User: The target is a response regulator receiver protein from Hyphomicrobiales: MAKRVLVVEDEMTIAMMIEDMLVDLGHEVVATAARLPSALEVAADGNLDFVILDVNLAGHQSFPVAAVLQQRGIPFAFATGYGPAGIDPAFAGRPVLTKPFTTADLAAVIESVG

The starting binder is a nanobody, numbered sequentially along its chain: QVQLVESGGALVQPGGSLRLSCAASGFTDSRSAMSWYRQAPGKEREWVAAIRRGRPGASYEDSVKGRFTISRDDARNTVYLQMNSLKPEDTAVYYCARVVLDRGSWQFYWGQGTQVTVSS

Predicted complex (target, then binder):
């Protein structure tokens, strides 16, 4: 079941690898955002089924993006290099992908929100 | 064995140009992206540009957009970074990197780096 995915990640080598994982799983990456303003714009206006959301986006916390996604009812998972610590309690219970994650980890998270 | 070799670093004046090369060998993966990173004295290593293999796509860090161009020669398994309008703040060791998907997990490989110095 193909999903339209936004990837929010400031490390573009990683973003490209995540895109390749998503394509291998049969999904479509409709946008990749490296900075908070562009991520907010796509989160507010995009036709999205799922979002992978880095917690730390170029030195800024991405929780404003999470708030927009939550208001729109768009499923998302956090991605982080440091585990679930530091995630705003308003988003407790959202899935967390610890980087680096496998294609199987990504597939499981996407399935869990569907 | 897998190897990434950077070359082309030099001392140049502000406003000058330089072309870096990264030759890759021993990799069997056909789809991995290749990137340039840099590390200035006293700073953390930062991403500069990336180019997709297998389909079109290049991306740049904001401070280098319009000045740097990443390109590839797939026949030689080499990636280039054309650097124009160089500034003293571009002074750094430039590293080539490649991420491959190995057994469902990504793995970074790095070159040894090439020094770029922009000074009057």
């Amino acid at each position: 079941m193909a999903k339209r995915v936004l990837v929010v990640e400031d490390e573009m080598t990683i973003a490209m690898m995540i895109e390749d994982m998503l394509v291998d799983l049969g999904h479509e990456v409709v946008a990749t955002a490296a900075r908070l303003p562009s991520a907010l714009e796509v989160a507010a206006d995009g036709n999205l089924d799922f979002v992978i959301l880095d917690v730390n986006l170029a030195g800024h916390q991405s929780f404003p993006v999470a708030a927009v996604l939550q208001q729109r009812g768009i499923p998302f998972a956090f991605a982080t290099g440091y585990g679930p610590a530091g995630i705003d309690p308003a988003f407790a219970g959202r899935p967390v992908l610890t980087k680096p994650f496998t294609t199987a980890d990504l597939a499981a998270v996407i399935e869990s929100v569907g | 064995q897998v190897q990434l070799v950077e070359s082309g670093g030099a001392l140049v004046q502000p406003g000058g140009s330089l072309r870096l090369s990264c030759a890759a060998s021993g990799f069997t993966d056909s789809r991995s992206a290749m990137s340039w990173y840099r590390q200035a004295p006293g700073k953390e290593r930062e991403w500069v540009a990336a180019i997709r293999r297998g389909r079109p796509g290049a991306s740049y860090e904001d401070s280098v957009k319009g000045r740097f161009t990443i390109s590839r020669d797939d026949a030689r398994n080499t990636v280039y970074l054309q650097m124009n309008s160089l500034k003293p703040e571009d002074t750094a060791v430039y590293y080539c990197a490649r991420v491959v998907l190995d057994r469902g997990s990504w793995q970074f490989y790095w070159g040894q780096g090439t020094q770029v110095t922009v000074s009057s």

Advisor: Every structure and binding outcome here comes from prediction, and none from measurement.

User: Weaker or stronger: the binder with R55K and S59G?

Advisor: Neither, by prediction. In the binder's CDR2 loop, R55 forms a salt bridge with the target's D20, and lysine pairs with neighboring E19 instead, so one charge pair replaces another. Binder S59 only grazes target M12 and M16, leaving glycine little to lose. New contacts from the binder's W47, A50 and L101 bring no clear benefit, and the starting design remains the template for further changes.

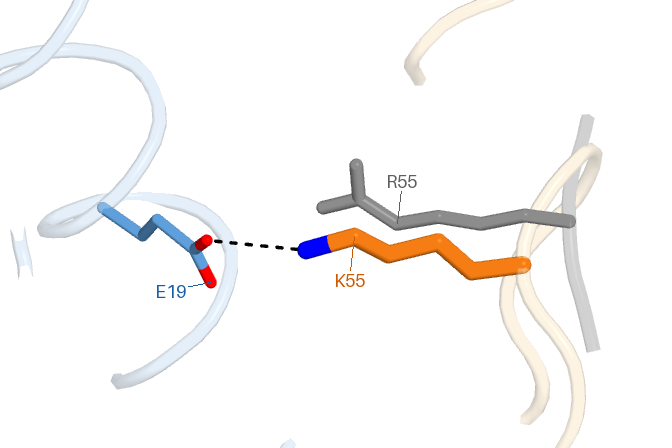
R55K beside target E19, with the old binder laid onto the new pose, the old side chain gray, the new one orange and the target blue. Here and below, any dashes link polar atoms that lie close in one sampled model; the text follows the consensus of the predictions, so the two can differ.

User: True or false: R31K with V99I would boost the binder's affinity for the target.

Advisor: False; predicted affinity stays level. In CDR1, R31 merely brushes target D20, whereas K31 makes a salt bridge to target D24. In CDR3, isoleucine keeps valine's contacts with target T13 and M17 and adds I14. Meanwhile, the bridge from binder E61 to target R35 disappears. Neither change is kept.

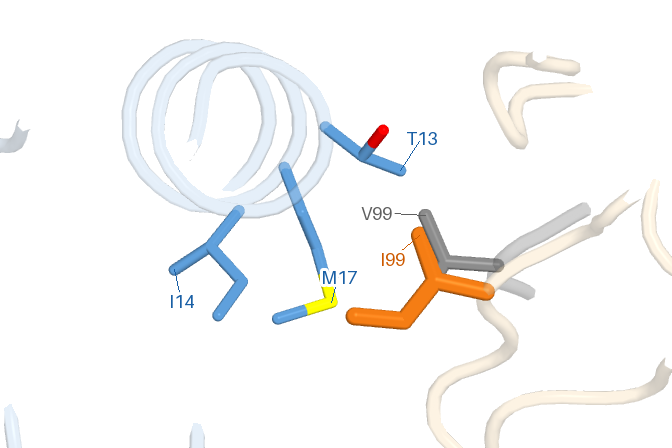
V99I with the target's T13, I14 and M17.

User: Give me a call on S35L, A50Y and W106F together: keep, cut, or indifferent?

Advisor: Cut; predicted binding worsens sharply. In the template, S35 hydrogen-bonds to target T13, A50 rests against target M16, and W106 spreads over target I14, M17, I18, M21, K99, P100 and F101. The variant cannot be placed reliably, so its contacts are unknown. Enlarging two small interface residues may cause crowding, but this round cannot separate the three changes.

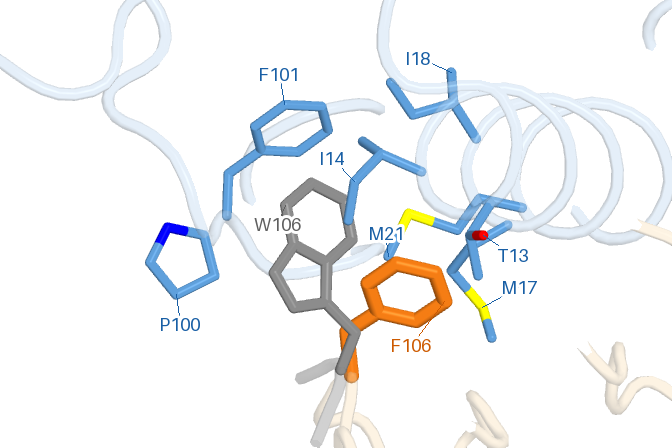
W106F laid onto the earlier design's pose, with target T13, I14, M17, I18, M21, P100 and F101.

User: Is the binder weaker or stronger with R55N?

Advisor: Neither; modelled binding is about the same, so the template stands. Neutral asparagine gives up the salt bridge to target D20 and finds no lasting partner. Binder R52 and E61 also lose their bridges to target D20 and R35, while binder F108 reaches target E11. These particular charge pairs seem to contribute little.

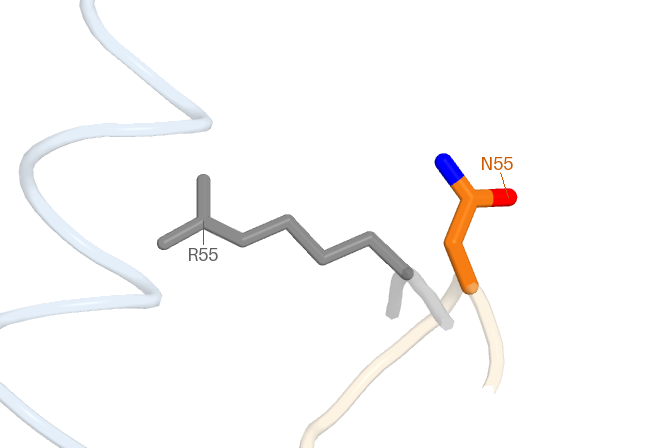
R55N, with the old binder laid onto the new pose and no target residue near enough to draw.

User: True or false: F108P would raise affinity.

Advisor: False; predicted affinity goes down, and F108 stays. Its ring, in CDR3, lies against the target's T13 and I14, while proline holds no steady contact. The cost may come from lost nonpolar packing, from proline's restriction of the backbone, or from both.

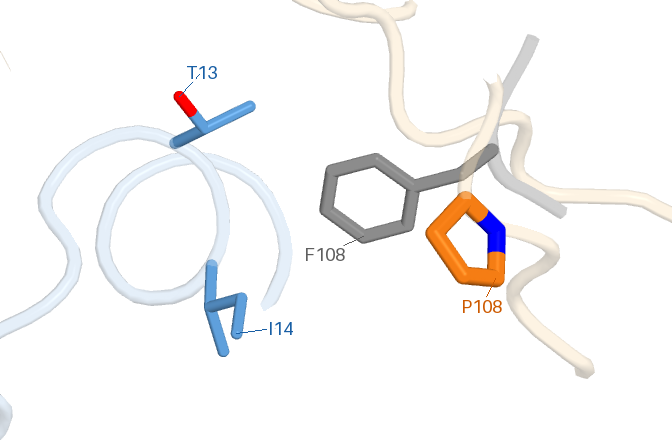
F108P with the target's T13 and I14.

User: Keep, cut, or indifferent on R55W with L101V?

Advisor: Indifferent; computed binding is flat, and the template is unchanged. Tryptophan drops the bridge to target D20 without settling anywhere else. In CDR3, L101 presses against target M17, whereas the shorter valine only skims M17 and M21. Both binder positions appear fairly tolerant.

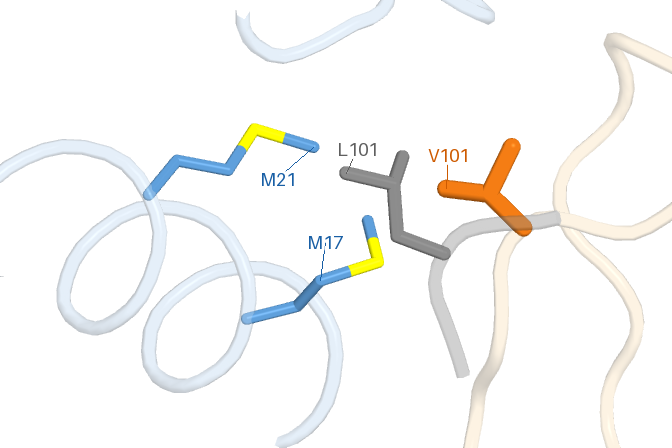
L101V with target M17 and M21, the old binder laid onto the new pose.

User: Weaker or stronger with V100T?

Advisor: Neither, in the prediction. This CDR3 position hardly reaches target M17 with either side chain, which may be why swapping a methyl for a hydroxyl matters little. Binder L101 gains contact with target M21, and binder E61 loses its bridge to target R35. The template stays as it is.

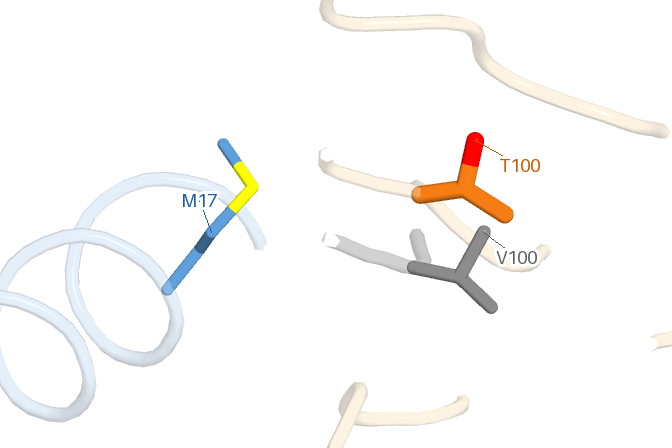
V100T with the target's M17.

User: True or false: A33I with F108L would tighten binding.

Advisor: True, predicted affinity goes up, and both enter the template. In CDR1, A33 meets only target M16, but isoleucine spans T13, M16 and M17, a largely nonpolar stretch of helix suited to a branched hydrocarbon. L108 retains just a light touch on target I14, where phenylalanine covers T13 and I14. Binder R52 also settles against target D20, and binder E61 loses its bridge. The contacts suggest I33 drives the gain, though neither change is tested alone.

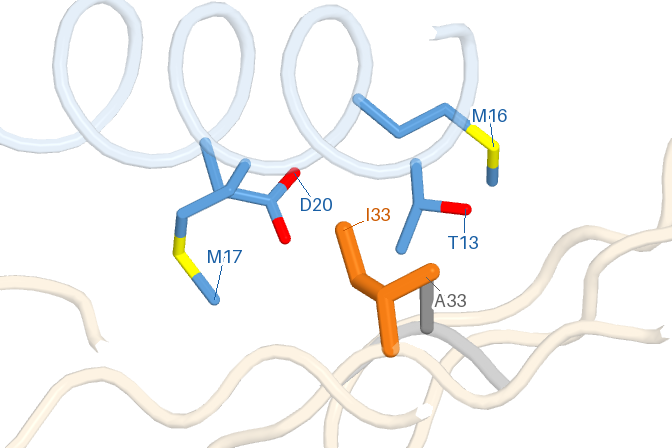
A33I with the target's T13, M16, M17 and D20.

User: Your call on S35L alone: keep, cut, or indifferent?

Advisor: Cut; modelled binding is far worse. The binder's S35, in CDR1, both touches target T13 and hydrogen-bonds to it. Leucine keeps the touch but has no hydroxyl for the bond. Binder I33 also loses T13, and binder R52 and R55 stop packing against target D20, although binder L108 reaches T13. This spot seems to need a small polar side chain.

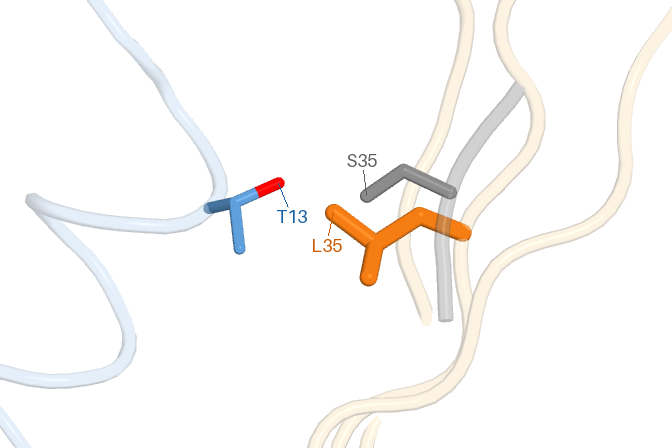
S35L with the target's T13.

User: Weaker or stronger: the binder with S32Y and W106Y?

Advisor: Stronger, by prediction, and both are carried forward. Y106 keeps tryptophan's contacts with target I14, M21 and P100, gives up M17 and K99, and lies against F101 instead of hydrogen-bonding to its backbone. In CDR1, S32 grazes target M17, while Y32 has no stable partner. Binder R52 gains a hydrogen bond to the backbone of target M16. These contacts do not clearly explain the gain or assign it to either change.

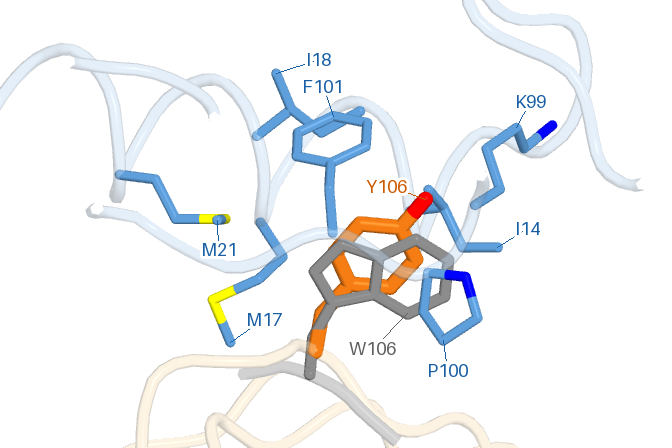
W106Y with target I14, M17, I18, M21, K99, P100 and F101.

User: True or false: Y106T would boost affinity.

Advisor: False; computed affinity falls, so Y106 stays. Threonine still meets target I14, M21 and F101, and even adds hydrogen bonds to the F101 backbone. However, it loses target P100, and binder S105 comes away from target T102. The new bonds, and a contact from binder L108 to target T13, apparently cannot replace the broad surface of a ring.

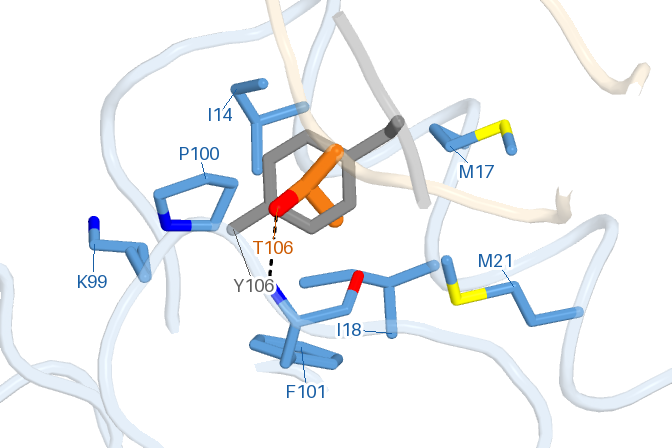
Y106T with target I14, M17, I18, M21, K99, P100 and F101.

User: Keep, cut, or indifferent for G54R?

Advisor: Indifferent; predicted binding is flat, and G54 remains. This CDR2 glycine has no regular target contact, whereas arginine reaches target D24 for a salt bridge, and binder W47 picks up target M16. A charge pair near water may barely repay the cost of desolvating and ordering its side chains.

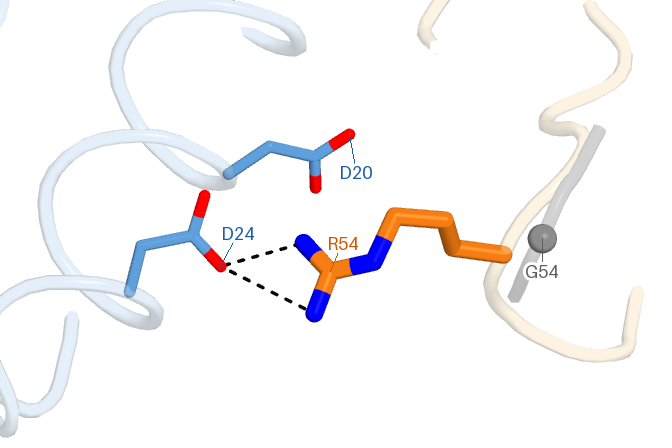
G54R with the target's D20 and D24.

User: Does S105L make the binder weaker or stronger?

Advisor: Stronger, as modelled, and it joins the template. Serine at this CDR3 position touches only target T102, while leucine extends along P100, F101 and T102. Next door, binder Y106 gains a backbone-to-backbone hydrogen bond with target F101. As the only change, leucine earns the credit, probably because its nonpolar surface suits the proline and phenylalanine of this target loop.

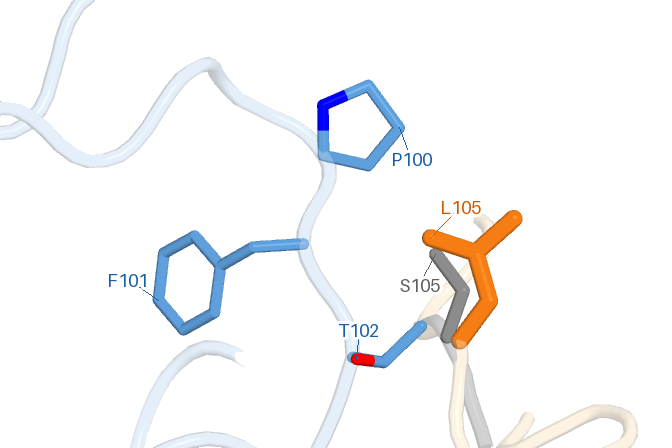
S105L with the target's P100, F101 and T102.

User: True or false: Y106V would improve affinity.

Advisor: False; predicted affinity drops steeply, and the template keeps tyrosine. Valine contacts I14, M17 and M21 on the target's helix but loses P100 and F101 in its loop, along with the F101 backbone bond. The backbone bond from binder G104 to target T103 goes too, while binder L108 gains target E11. Valine seems too short to hold helix and loop at once.

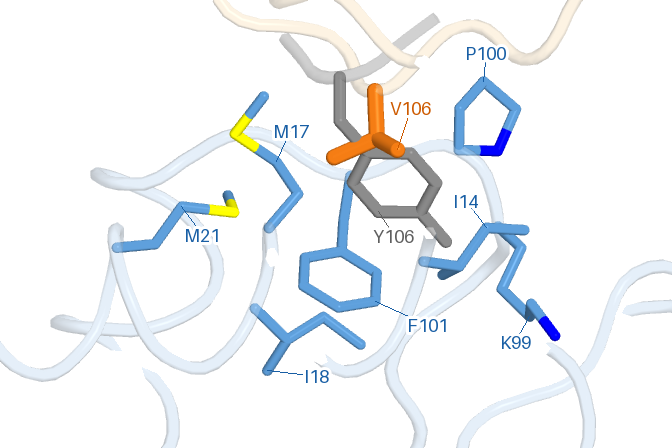
Y106V with target I14, M17, I18, M21, K99, P100 and F101.

User: Give me a call on R55D, G57S and V100T: keep, cut, or indifferent?

Advisor: Keep; computed binding improves, and all three enter the template. D55 loses arginine's bridge to target D20, position 57 has no lasting contact before or after, and T100 skims target M17 as valine does. Elsewhere, binder V99 gains target I14 and the backbone of binder G104 gains a hydrogen bond to target T103, while binder Y106 loses its backbone bond to target F101. The changed residues' own contacts do not explain the improvement, and V100T alone is neutral on the starting design.

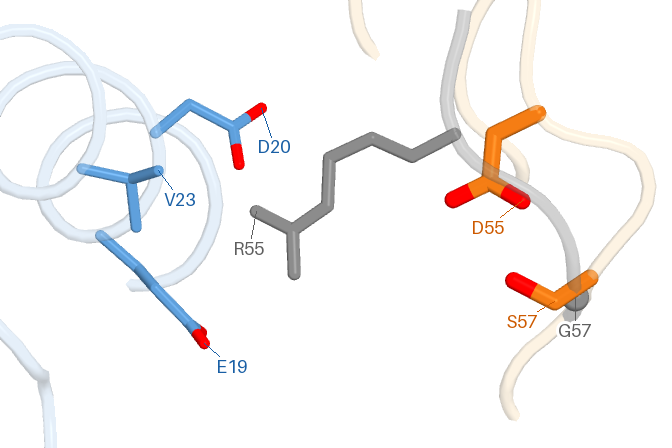
R55D and G57S with the target's E19, D20 and V23.

User: Weaker or stronger with G54R and Q107S?

Advisor: Neither is expected, so the template holds. Unlike glycine, R54 approaches target D24, but this time only glancingly. Position 107 in CDR3 makes no sustained target contact as glutamine or serine, so the interface changes little.

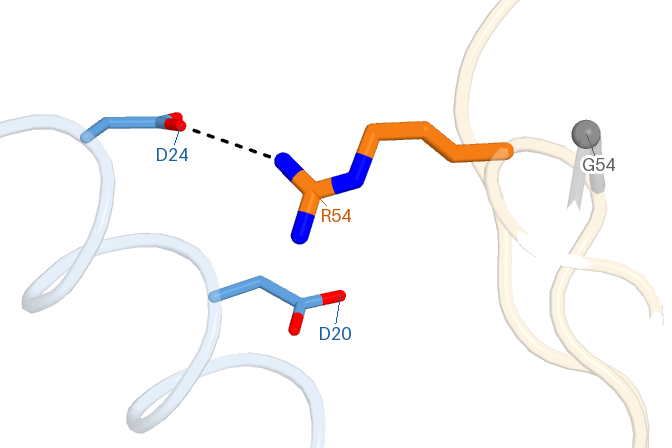
G54R with the target's D20 and D24.

User: True or false: I33Y with Y106M would increase affinity.

Advisor: False; modelled affinity is much lower, and both are dropped. Y33 keeps target M16 and M17 and hydrogen-bonds to D20, but abandons T13. M106 gains target M17 and I18 while losing P100. Binder R31 gains a bridge to target D20, yet framework Y37 loses its packing against target E11 and its bond to the T13 backbone, and binder V99 loses target I14. A bulky ring at 33, a missing ring at 106, or both could be responsible.

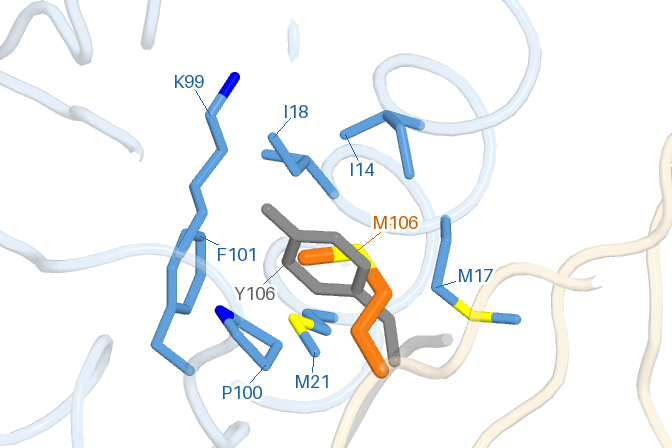
Y106M with target I14, M17, I18, M21, K99, P100 and F101.

User: Keep, cut, or indifferent on V99L?

Advisor: Cut; predicted binding worsens greatly. Leucine touches the same target residues as valine: T13, I14 and M17. The losses lie elsewhere, as binder Y37 loses its bond to the target's T13 backbone, binder L101 leaves target M21, and binder G104 loses a bond to target T103. Since isoleucine is tolerated in an earlier round alongside R31K, the likely issue is shape: valine and isoleucine branch next to the backbone, while leucine branches farther out and may push the surfaces apart.

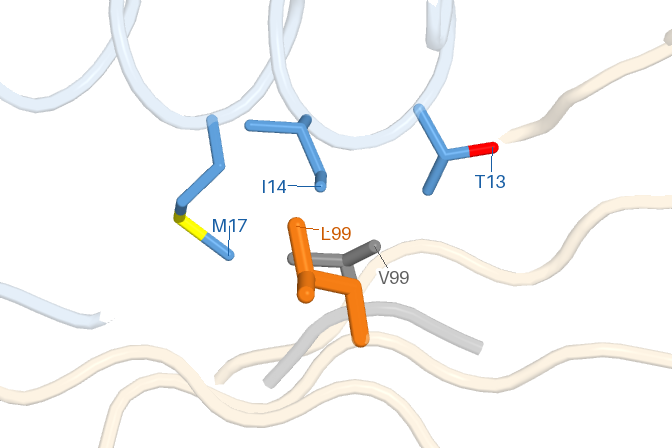
V99L with the target's T13, I14 and M17.

User: Which design comes out best overall?

Advisor: The template carrying S32Y, A33I, R55D, G57S, V100T, S105L, W106Y and F108L, which has a confidently modelled interface and is predicted to bind far better than the start: QVQLVESGGALVQPGGSLRLSCAASGFTDSRYIMSWYRQAPGKEREWVAAIRRGDPSASYEDSVKGRFTISRDDARNTVYLQMNSLKPEDTAVYYCARVTLDRGLYQLYWGQGTQVTVSS

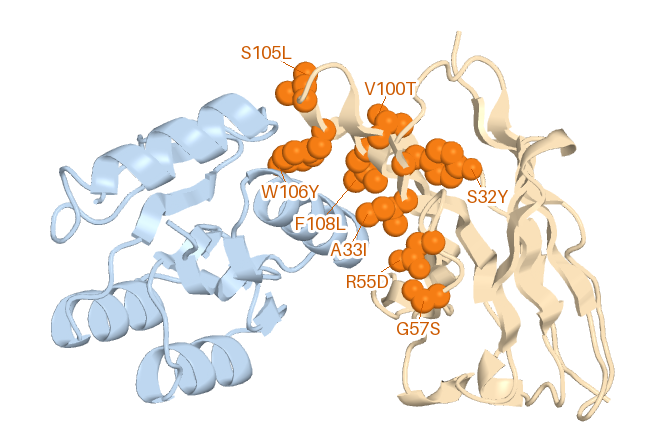
The whole final complex, with the target pale blue, the binder pale orange and the side chains that differ from the start as orange spheres.

User: What does this target want from a binder?

Advisor: The predictions favor closely fitted nonpolar coverage of the target's helix from M12 to M21 and its loop from P100 to T102. On the binder, that means isoleucine at 33 and a beta-branched residue at 99 against the helix, supported by W47 and A50, with leucine at 105 along the loop and tyrosine at 106 spanning both. Polar contacts appear to hold this packing in place: binder S35 and Y37 bond to target T13, Y37 also to target E11, binder R52 to target E19 and D20, and the binder's G104 backbone to target T103.

Salt bridges from binder positions 31, 54 and 55 show little predicted benefit. The predictions argue against leucine at 35 or 99, proline at 108, short side chains at 106, and I33Y combined with Y106M.